Student: The target is a putative hydrolase of the HAD superfamily, from Bacillales.

Target sequence: MIKAVIFDFDGLIIDTETPSYMAFKEIYQGYGIELLLPVYAQCIGTSFQLFNPYTYLSEQVEVDMEEVRSKFKRDYALLLEQSELRPGVVEYLINARRLNLRIGLASSSSLSWIEPLLTRYKIAEYFDTVQTSDNVKNVKPDPELYIKALEALEVERKQAISFEDSLNGFKAAKAAGLNCVVVPNDVTRHFEFADYDLMIESMADMDLEELIENINVKNRLIN

Starting minibinder sequence: LEEQFQEVMNKLSPSARERFISYYQSLLNGSGSFPPFDEEEESEEADRKFEAQFSEEEKPLVRRARRLLAKFFFNGGSIAALRRLLSQ

Computed backbone of the complex, before any changes:
Amino acid sequence: MIKAVIFDFDGLIIDTETPSYMAFKEIYQGYGIELLLPVYAQCIGTSFQLFNPYTYLSEQVEVDMEEVRSKFKRDYALLLEQSELRPGVVEYLINARRLNLRIGLASSSSLSWIEPLLTRYKIAEYFDTVQTSDNVKNVKPDPELYIKALEALEVERKQAISFEDSLNGFKAAKAAGLNCVVVPNDVTRHFEFADYDLMIESMADMDLEELIENINVKNRLIN
Amino acid sequence: LEEQFQEVMNKLSPSARERFISYYQSLLNGSGSFPPFDEEEESEEADRKFEAQFSEEEKPLVRRARRLLAKFFFNGGSIAALRRLLSQ
Repeated sequence: MIKAVIFDFDGLIIDTETPSYMAFKEIYQGYGIELLLPVYAQCIGTSFQLFNPYTYLSEQVEVDMEEVRSKFKRDYALLLEQSELRPGVVEYLINARRLNLRIGLASSSSLSWIEPLLTRYKIAEYFDTVQTSDNVKNVKPDPELYIKALEALEVERKQAISFEDSLNGFKAAKAAGLNCVVVPNDVTRHFEFADYDLMIESMADMDLEELIENINVKNRLIN
Repeated sequence: LEEQFQEVMNKLSPSARERFISYYQSLLNGSGSFPPFDEEEESEEADRKFEAQFSEEEKPLVRRARRLLAKFFFNGGSIAALRRLLSQ
């Protein structure tokens, strides 16, 4: 029986990935270079190691890299300020409460990043626990964030469903033994996910009760 | 680009080539969210740590191989194609 839901934050509750692409796209456009979303998206899953947008730009045109970094930070902050919760997030939080589920947040980001956003969107009160980089030695893909969330919620791993948009988050949730639902955003849908319990395009496309039933059916067939 | 990448890889010592391939294969198995500041610092530090594993004589080849991969992706190369390239 499912007793808890545990959400990622960046890219899942708020799409923090599309603003980062748009900020780099605008910078590249200023130099007459087109940066395509599929190129950016493939490489963000490898942190900037496959494709570093700063390094690549500096190899194509003469740039002041400090000015480029400063412009990115300003533009990204402005785009995030205009962002809203992903569709279906509020409904999932409301329905989780209606179903008497425990609600956790598990994020590789710091509390100082997350807390102002939770307050801004008036969703902080939904979370029975918030696990951040401040609470652990290792962030995702290490399972520690999810293990600490399970402990704080006093539920067992098979009683929880995690929601993730990223491969590292998916790996963390599976390593902790949780059911993991993948909800890609426009950037992360370009990743190849394997062995997920369920993938949905949006939390607005399937209500929480239906999603839980799909997970329960899947678990009965596997077992 | 693929031919140029293989030429650079063939100029590396066998141990350096294996180190390069292993690094990139491990990247292909990972992913992450993108917070604006933490990811940038981690990427720069990861770059320094990766390159420090190679001799000064091999670092130019390693940098060239990395630039060829960046150009490969910019021109529409896929993760699947990269996995095949690294398996050669």

Tutor: All structures and outcomes here come from computation, and none from laboratory measurement.

Student: What does the binder edit F73I do?

Tutor: It gives a better predicted binder, which becomes the working design. In helix 4, F73 lies against the target's C43 and L50, while isoleucine keeps L50 and trades C43 for F51. The smaller, branched side chain may fit that hydrophobic pair more neatly, though the whole binder also shifts, so the benefit need not be local.

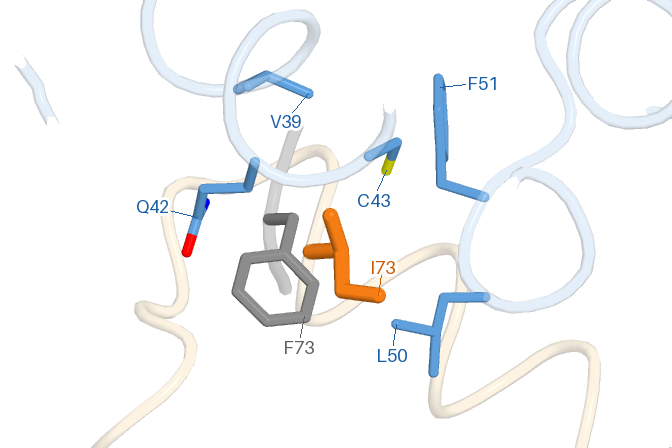
F73I, with the old side chain gray, the new one orange, and target residues including C43, L50 and F51 blue. Dashes in these pictures mark polar contacts in a single prediction; the description keeps to bonds found in a majority of the models.

Student: What about S31G, E40A, R67K and A70S together?

Tutor: This variant is a better predicted binder too, and all four edits carry forward. In helix 3, A40 gives up a salt bridge to target R69 but keeps Y54, meets F48 and hydrogen-bonds through its backbone to N52. In helix 4, S70 bonds to the backbone of target L50, and K67 stays against target E59. Loop residue G31 loses serine's bond to target K140. This comparison cannot credit any one edit.

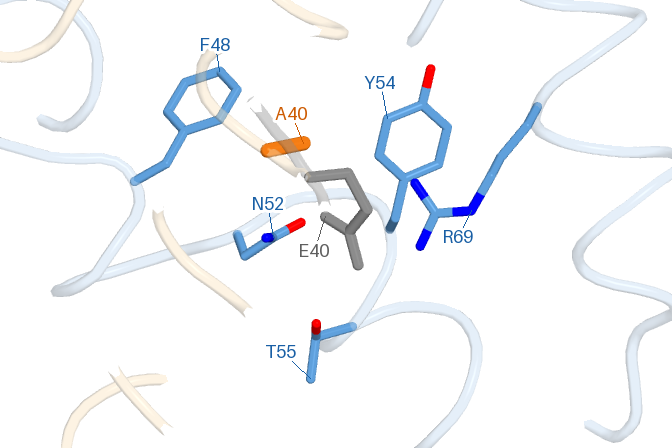
E40A beside target F48, N52, Y54 and R69.

Student: How does F37W fare?

Tutor: Predicted binding is about the same, so the working design keeps F37. This helix 3 residue contacts target F72, K73 and Y76, and tryptophan holds on to both aromatic neighbours while exchanging K73 for S20. Either ring seems adequate here.

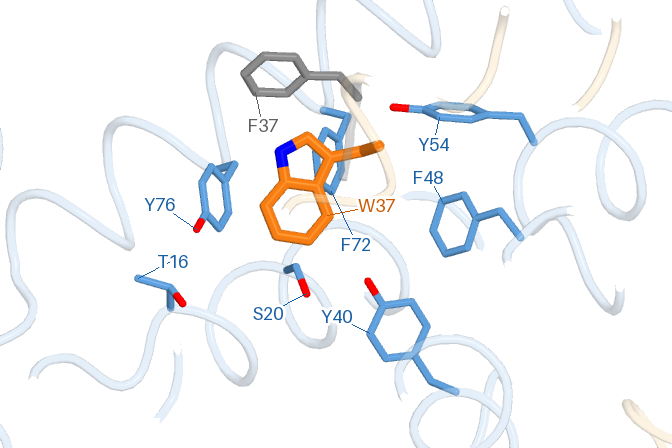
F37W among target residues including S20, F72 and Y76.

Student: And G32V?

Tutor: The result is a better predicted binder and the new working design. The loop glycine only grazes target T46 and N168. Valine nestles against target I44, S47 and F48, and its backbone hydrogen-bonds to that of I44. Next door, binder S33 gains a bond to the backbone of target S108. Valine probably fills a hydrophobic gap and steadies the loop for backbone pairing.

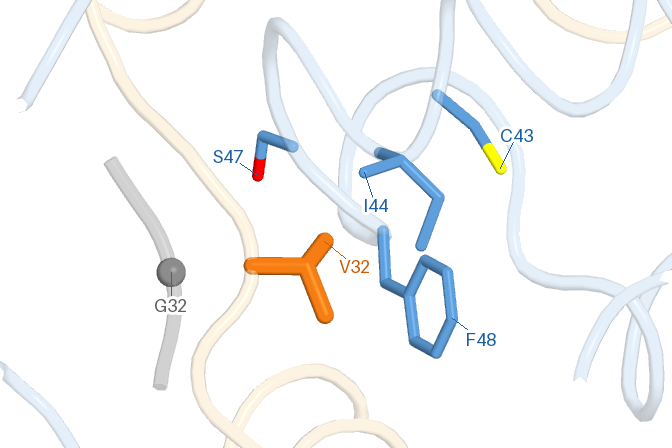
G32V with target C43, I44, S47 and F48.

Student: What happens with F74K?

Tutor: It makes a far poorer predicted binder and is dropped. From helix 4, F74 reaches into a hydrophobic cluster formed by the target's Y28, I33, L35, F51 and Y56. With lysine, the binder cannot be placed reliably, so there are no new contacts to read. Replacing a ring with a charge in such oily surroundings is the likely problem.

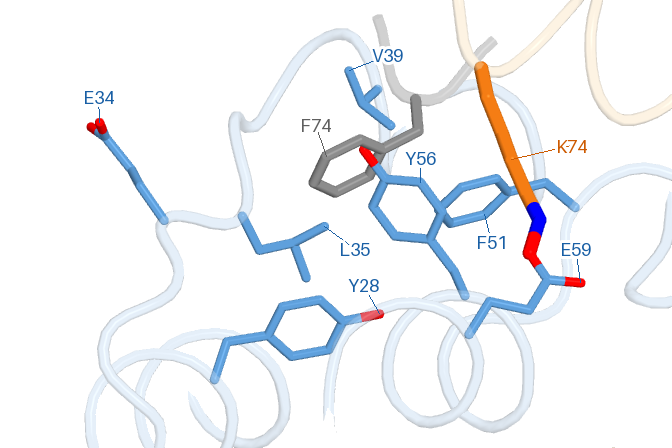
F74K with target residues including Y28, L35, F51 and Y56.

Student: Suppose L27I, R66I, I73F and F74V are combined.

Tutor: That is a far poorer predicted binder, and the working design stands. V74 still reaches target F51 and Y56 but falls short of Y28, I33 and L35. Binder F73 exchanges target F51 for Q42, I27 in helix 2 loses target S47, and I66 in helix 4 loses a faint contact with target Q49. The underfilled hydrophobic cluster is a plausible cause, but the edits are not separated.

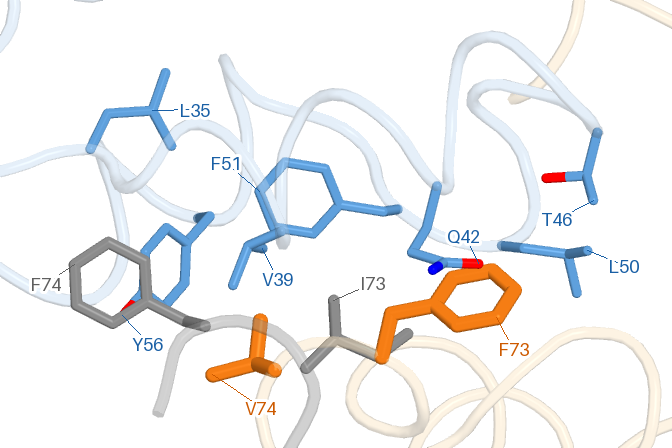
F74V and I73F near target L35, Q42, L50, F51 and Y56.

Student: What is the effect of K71M?

Tutor: The variant is a comparable predicted binder, and K71 stays. Both side chains merely brush target Y56 from helix 4, which suggests that this position is too peripheral for the loss of charge to matter.

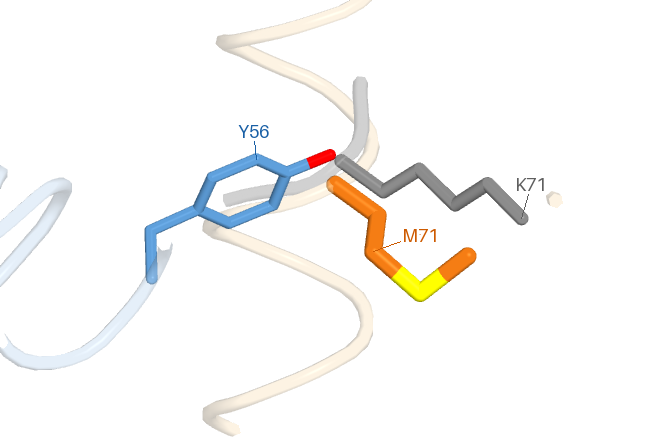
K71M next to target Y56.

Student: How about E39Q?

Tutor: It yields a much poorer predicted binder, so E39 remains. Glutamate and glutamine both rest on target F48 from helix 3, and that local contact does not explain the drop. Elsewhere the loop's contacts rearrange, with binder G31 losing its backbone bond to target T46 and gaining one to N168. The charge may help position the loop indirectly.

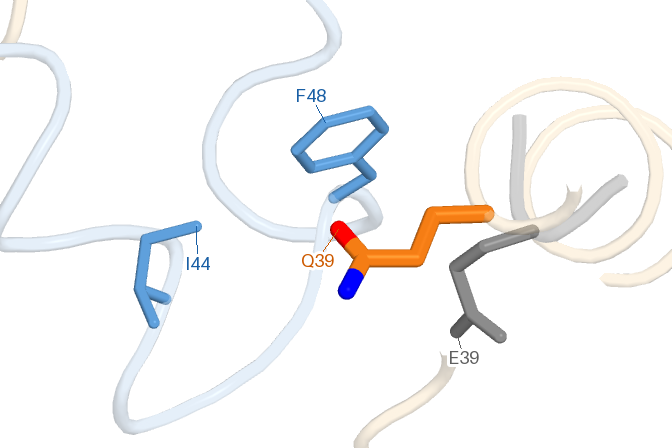
E39Q with target I44 and F48.

Student: And L28I?

Tutor: Predicted binding hardly changes, and the edit is not kept. In helix 2, leucine leans on target L50, whereas isoleucine only skims G45, T46 and L50. Close contact from this position appears dispensable.

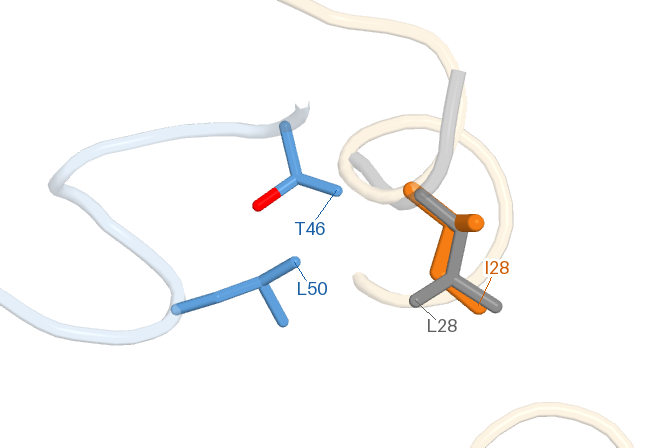
L28I beside target T46 and L50.

Student: What does F37E do?

Tutor: This one is a poorer predicted binder and is set aside. In the working design, F37 lies against target F72 and K73, while glutamate finds no lasting partner, even in that lysine. Since tryptophan is tolerated, the site seems to prefer a broad nonpolar surface to a complementary charge.

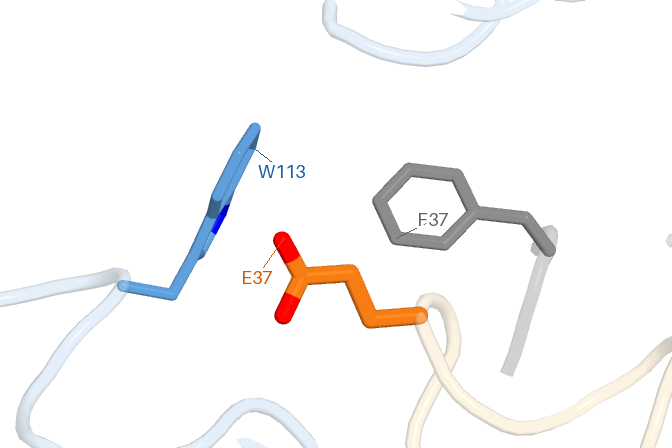
F37E, with the old binder superimposed on the new pose and target W113 drawn.

Student: How does A40G compare with the working design?

Tutor: It is a far poorer predicted binder, so alanine stays. A40 fits against target F48 and Y54 and bonds through its backbone to N52. Glycine loses that bond and keeps only glancing contacts, and binder V32 and S33 lose their hydrogen bonds to the target as well. The methyl group probably provides useful packing, and glycine may also loosen helix 3.

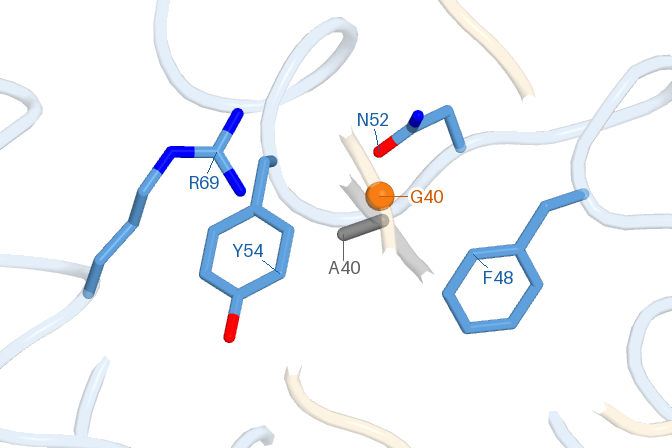
A40G with target F48, N52, Y54 and R69.

Student: What comes of L27A, F34G, F74Q and I79P together?

Tutor: A far poorer predicted binder, with no dependable bound arrangement, and none of the edits is kept. Loop residue F34 normally sits among target D10, T16, E17, I44, Y76 and W113. In helix 5, I79 contacts target Q42, T46 and F191 and makes a backbone bond to Q42, which proline, lacking an amide hydrogen, might disrupt. Binder L27 and F74 also give up their hydrophobic bulk. So much goes at once that the blame cannot be divided.

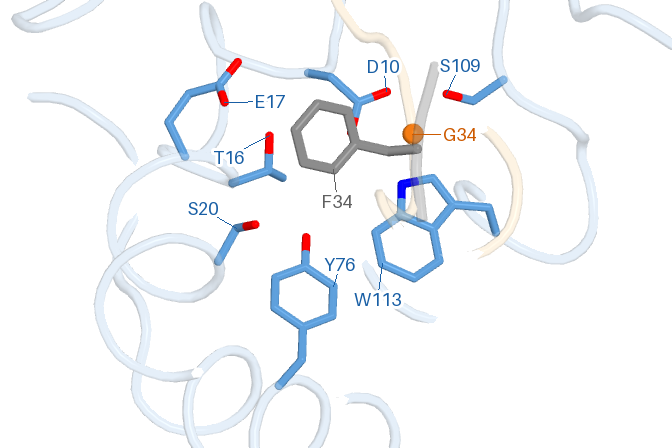
F34G among target residues including D10, T16, E17, Y76 and W113.

Student: What if G31S restores the starting residue?

Tutor: The variant comes out as a much poorer predicted binder, and G31 is retained. Glycine pairs backbone to backbone with target T46, whereas serine just brushes target P141. The binder shifts, and its V32 loses the backbone bond to target I44. At least with V32 present, the loop seems to need glycine's small size or its freedom to adopt unusual backbone angles.

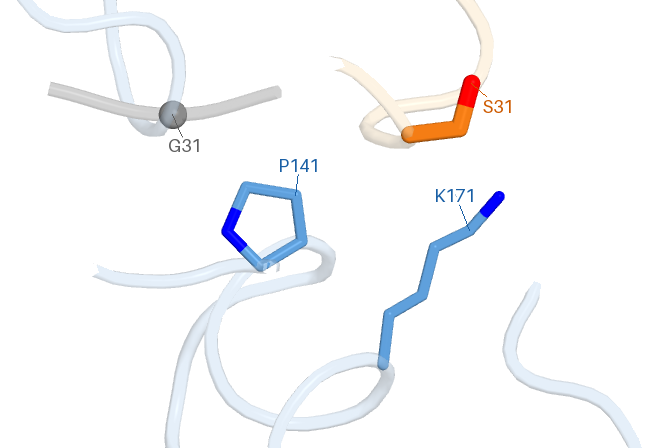
G31S, with the old binder overlaid on the new pose and target P141 and K171 drawn.

Student: And S70D?

Tutor: It too is a far poorer predicted binder, so it is discarded. Serine sits against target F51. Aspartate keeps that contact and adds target Y56, but brings its negative charge close to target E59. Repulsion, along with the cost of putting a charge against aromatic rings, could account for the loss.

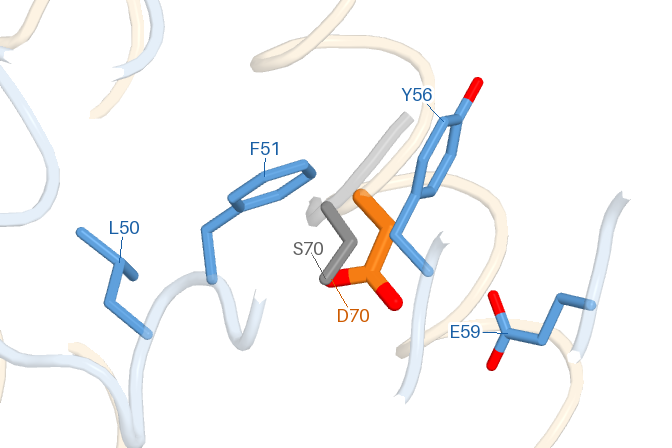
S70D near target L50, F51, Y56 and E59.

Student: How do L27R, P36A, K71I and I79T fare as a set?

Tutor: They make a far poorer predicted binder, leaving the working design unchanged. In helix 3, A36 loses proline's contacts with the target's aromatic F48, F72 and Y76. Binder R27 keeps target Q49 but loses S47 and L50, and binder T79 has only a faint contact with target Q42. Position 71 stays marginal. Thinner packing at several sites probably outweighs a new salt bridge from binder E41 to target K73.

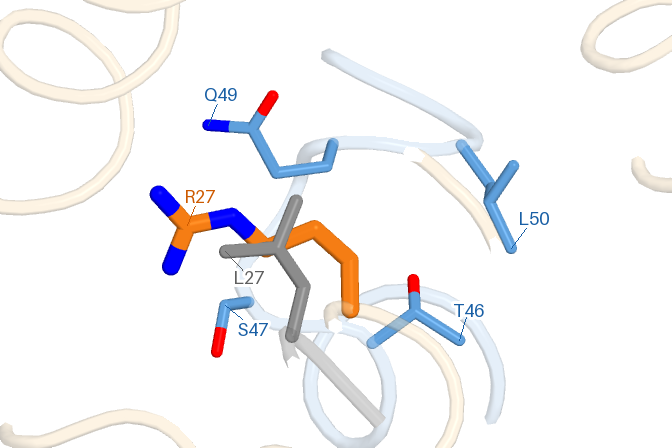
L27R with target T46, S47, Q49 and L50.

Student: What about Y24R?

Tutor: As a predicted binder it is about level with the working design, which keeps Y24. The helix 2 tyrosine rests on target L50, while arginine instead hydrogen-bonds to the backbone of target Q49. One interaction seems to make up for the other.

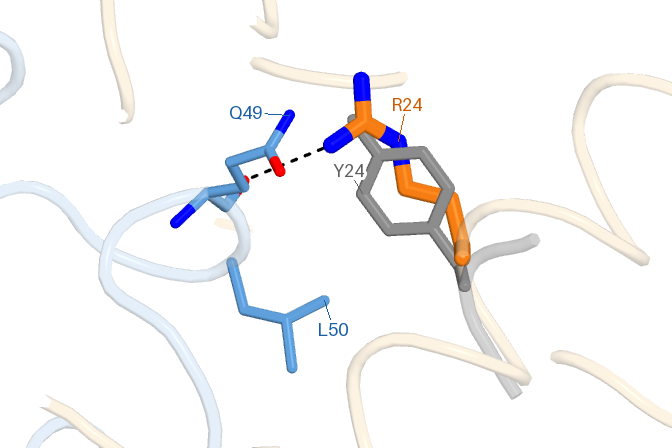
Y24R beside target Q49 and L50.

Student: What happens with P35W, R66S, G77Q and I79Q?

Tutor: The combination is a much poorer predicted binder and is not adopted. In the loop, P35 lies against target W113, but tryptophan only grazes target F48. Binder Q79 loses the backbone bond to target Q42 and the contact with F191, although loop residue Q77 preserves its own backbone bond to Q42. Binder S66 makes no stable contact. Every variant replacing I79 fares badly, which hints at its importance, but each carries other edits too.

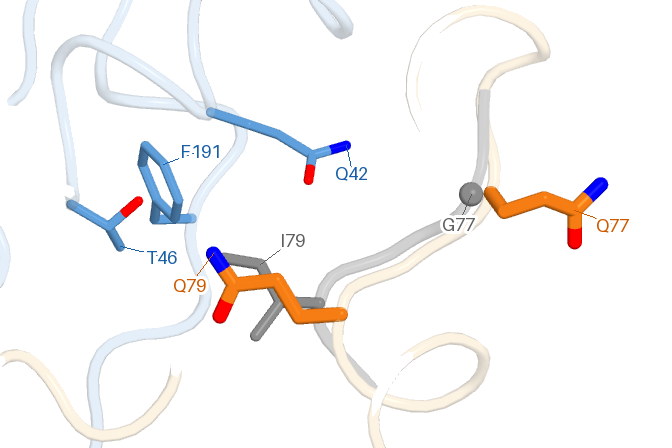
I79Q and G77Q with target Q42, T46 and F191.

Student: And L28Y, F34Y, A40M and G77E?

Tutor: Again the variant is a far poorer predicted binder, and it is dropped. Binder Y34 keeps its backbone bond to target S109 but loses I44 and Y76, and binder E77 loses the backbone bond to target Q42. Binder Y28 makes only light contact, while M40 adds target F24 and P53. Those additions do not rescue the variant, perhaps because the loops sit less well, though no single edit is isolated.

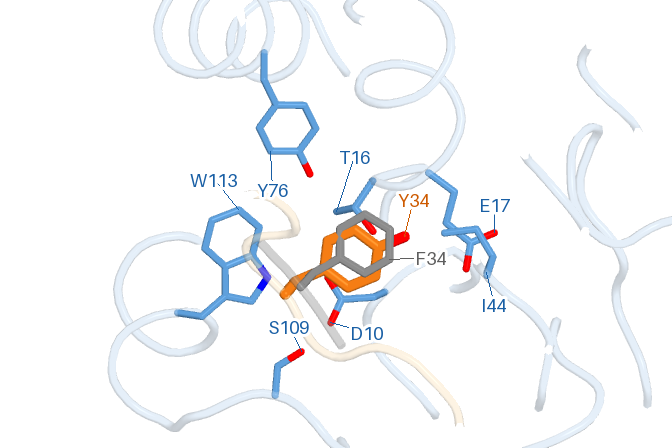
F34Y among target residues including I44, Y76, S109 and W113.

Student: Which design is best overall?

Tutor: The working design carrying S31G, G32V, E40A, R67K, A70S and F73I. It is a far better predicted binder than the start, and its interface is modelled with confidence.

Final sequence: LEEQFQEVMNKLSPSARERFISYYQSLLNGGVSFPPFDEAEESEEADRKFEAQFSEEEKPLVRRARKLLSKFIFNGGSIAALRRLLSQ

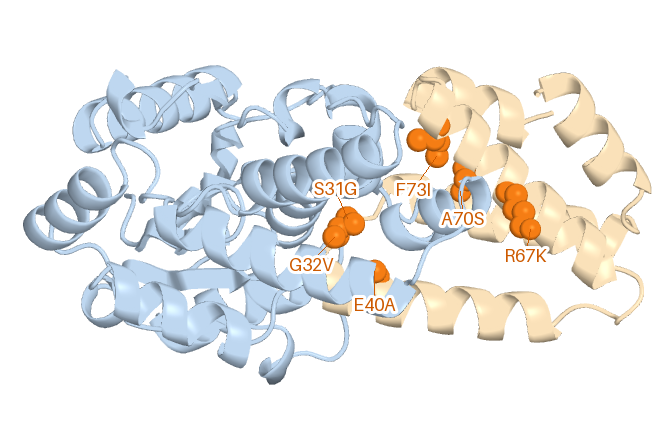
The whole final complex, with the target pale blue, the binder pale orange, and side chains that differ from the start as orange spheres.

Student: So what does this target want from a binder?

Tutor: The predictions favor hydrophobic anchors around a closely fitted loop. In helix 4, that means F74 filling the target's cluster around L35, F51 and Y56, with I73 against target L50 and F51. In the loop, they favor glycine at 31 and valine at 32, pairing with the backbones of target T46 and I44. Helix 3 does best with an aromatic residue at 37, alanine at 40 and, for unclear reasons, glutamate at 39.

Binder L27, F34, P35, P36 and I79 supply further nonpolar contact, though their support comes only from combined edits. Positions 24, 28 and 71 tolerate the single edits tried. The predictions disfavor a charge at 37 or 74, an acid at 70 near target E59, serine at 31, glycine at 40, and shrinking several hydrophobic side chains at once.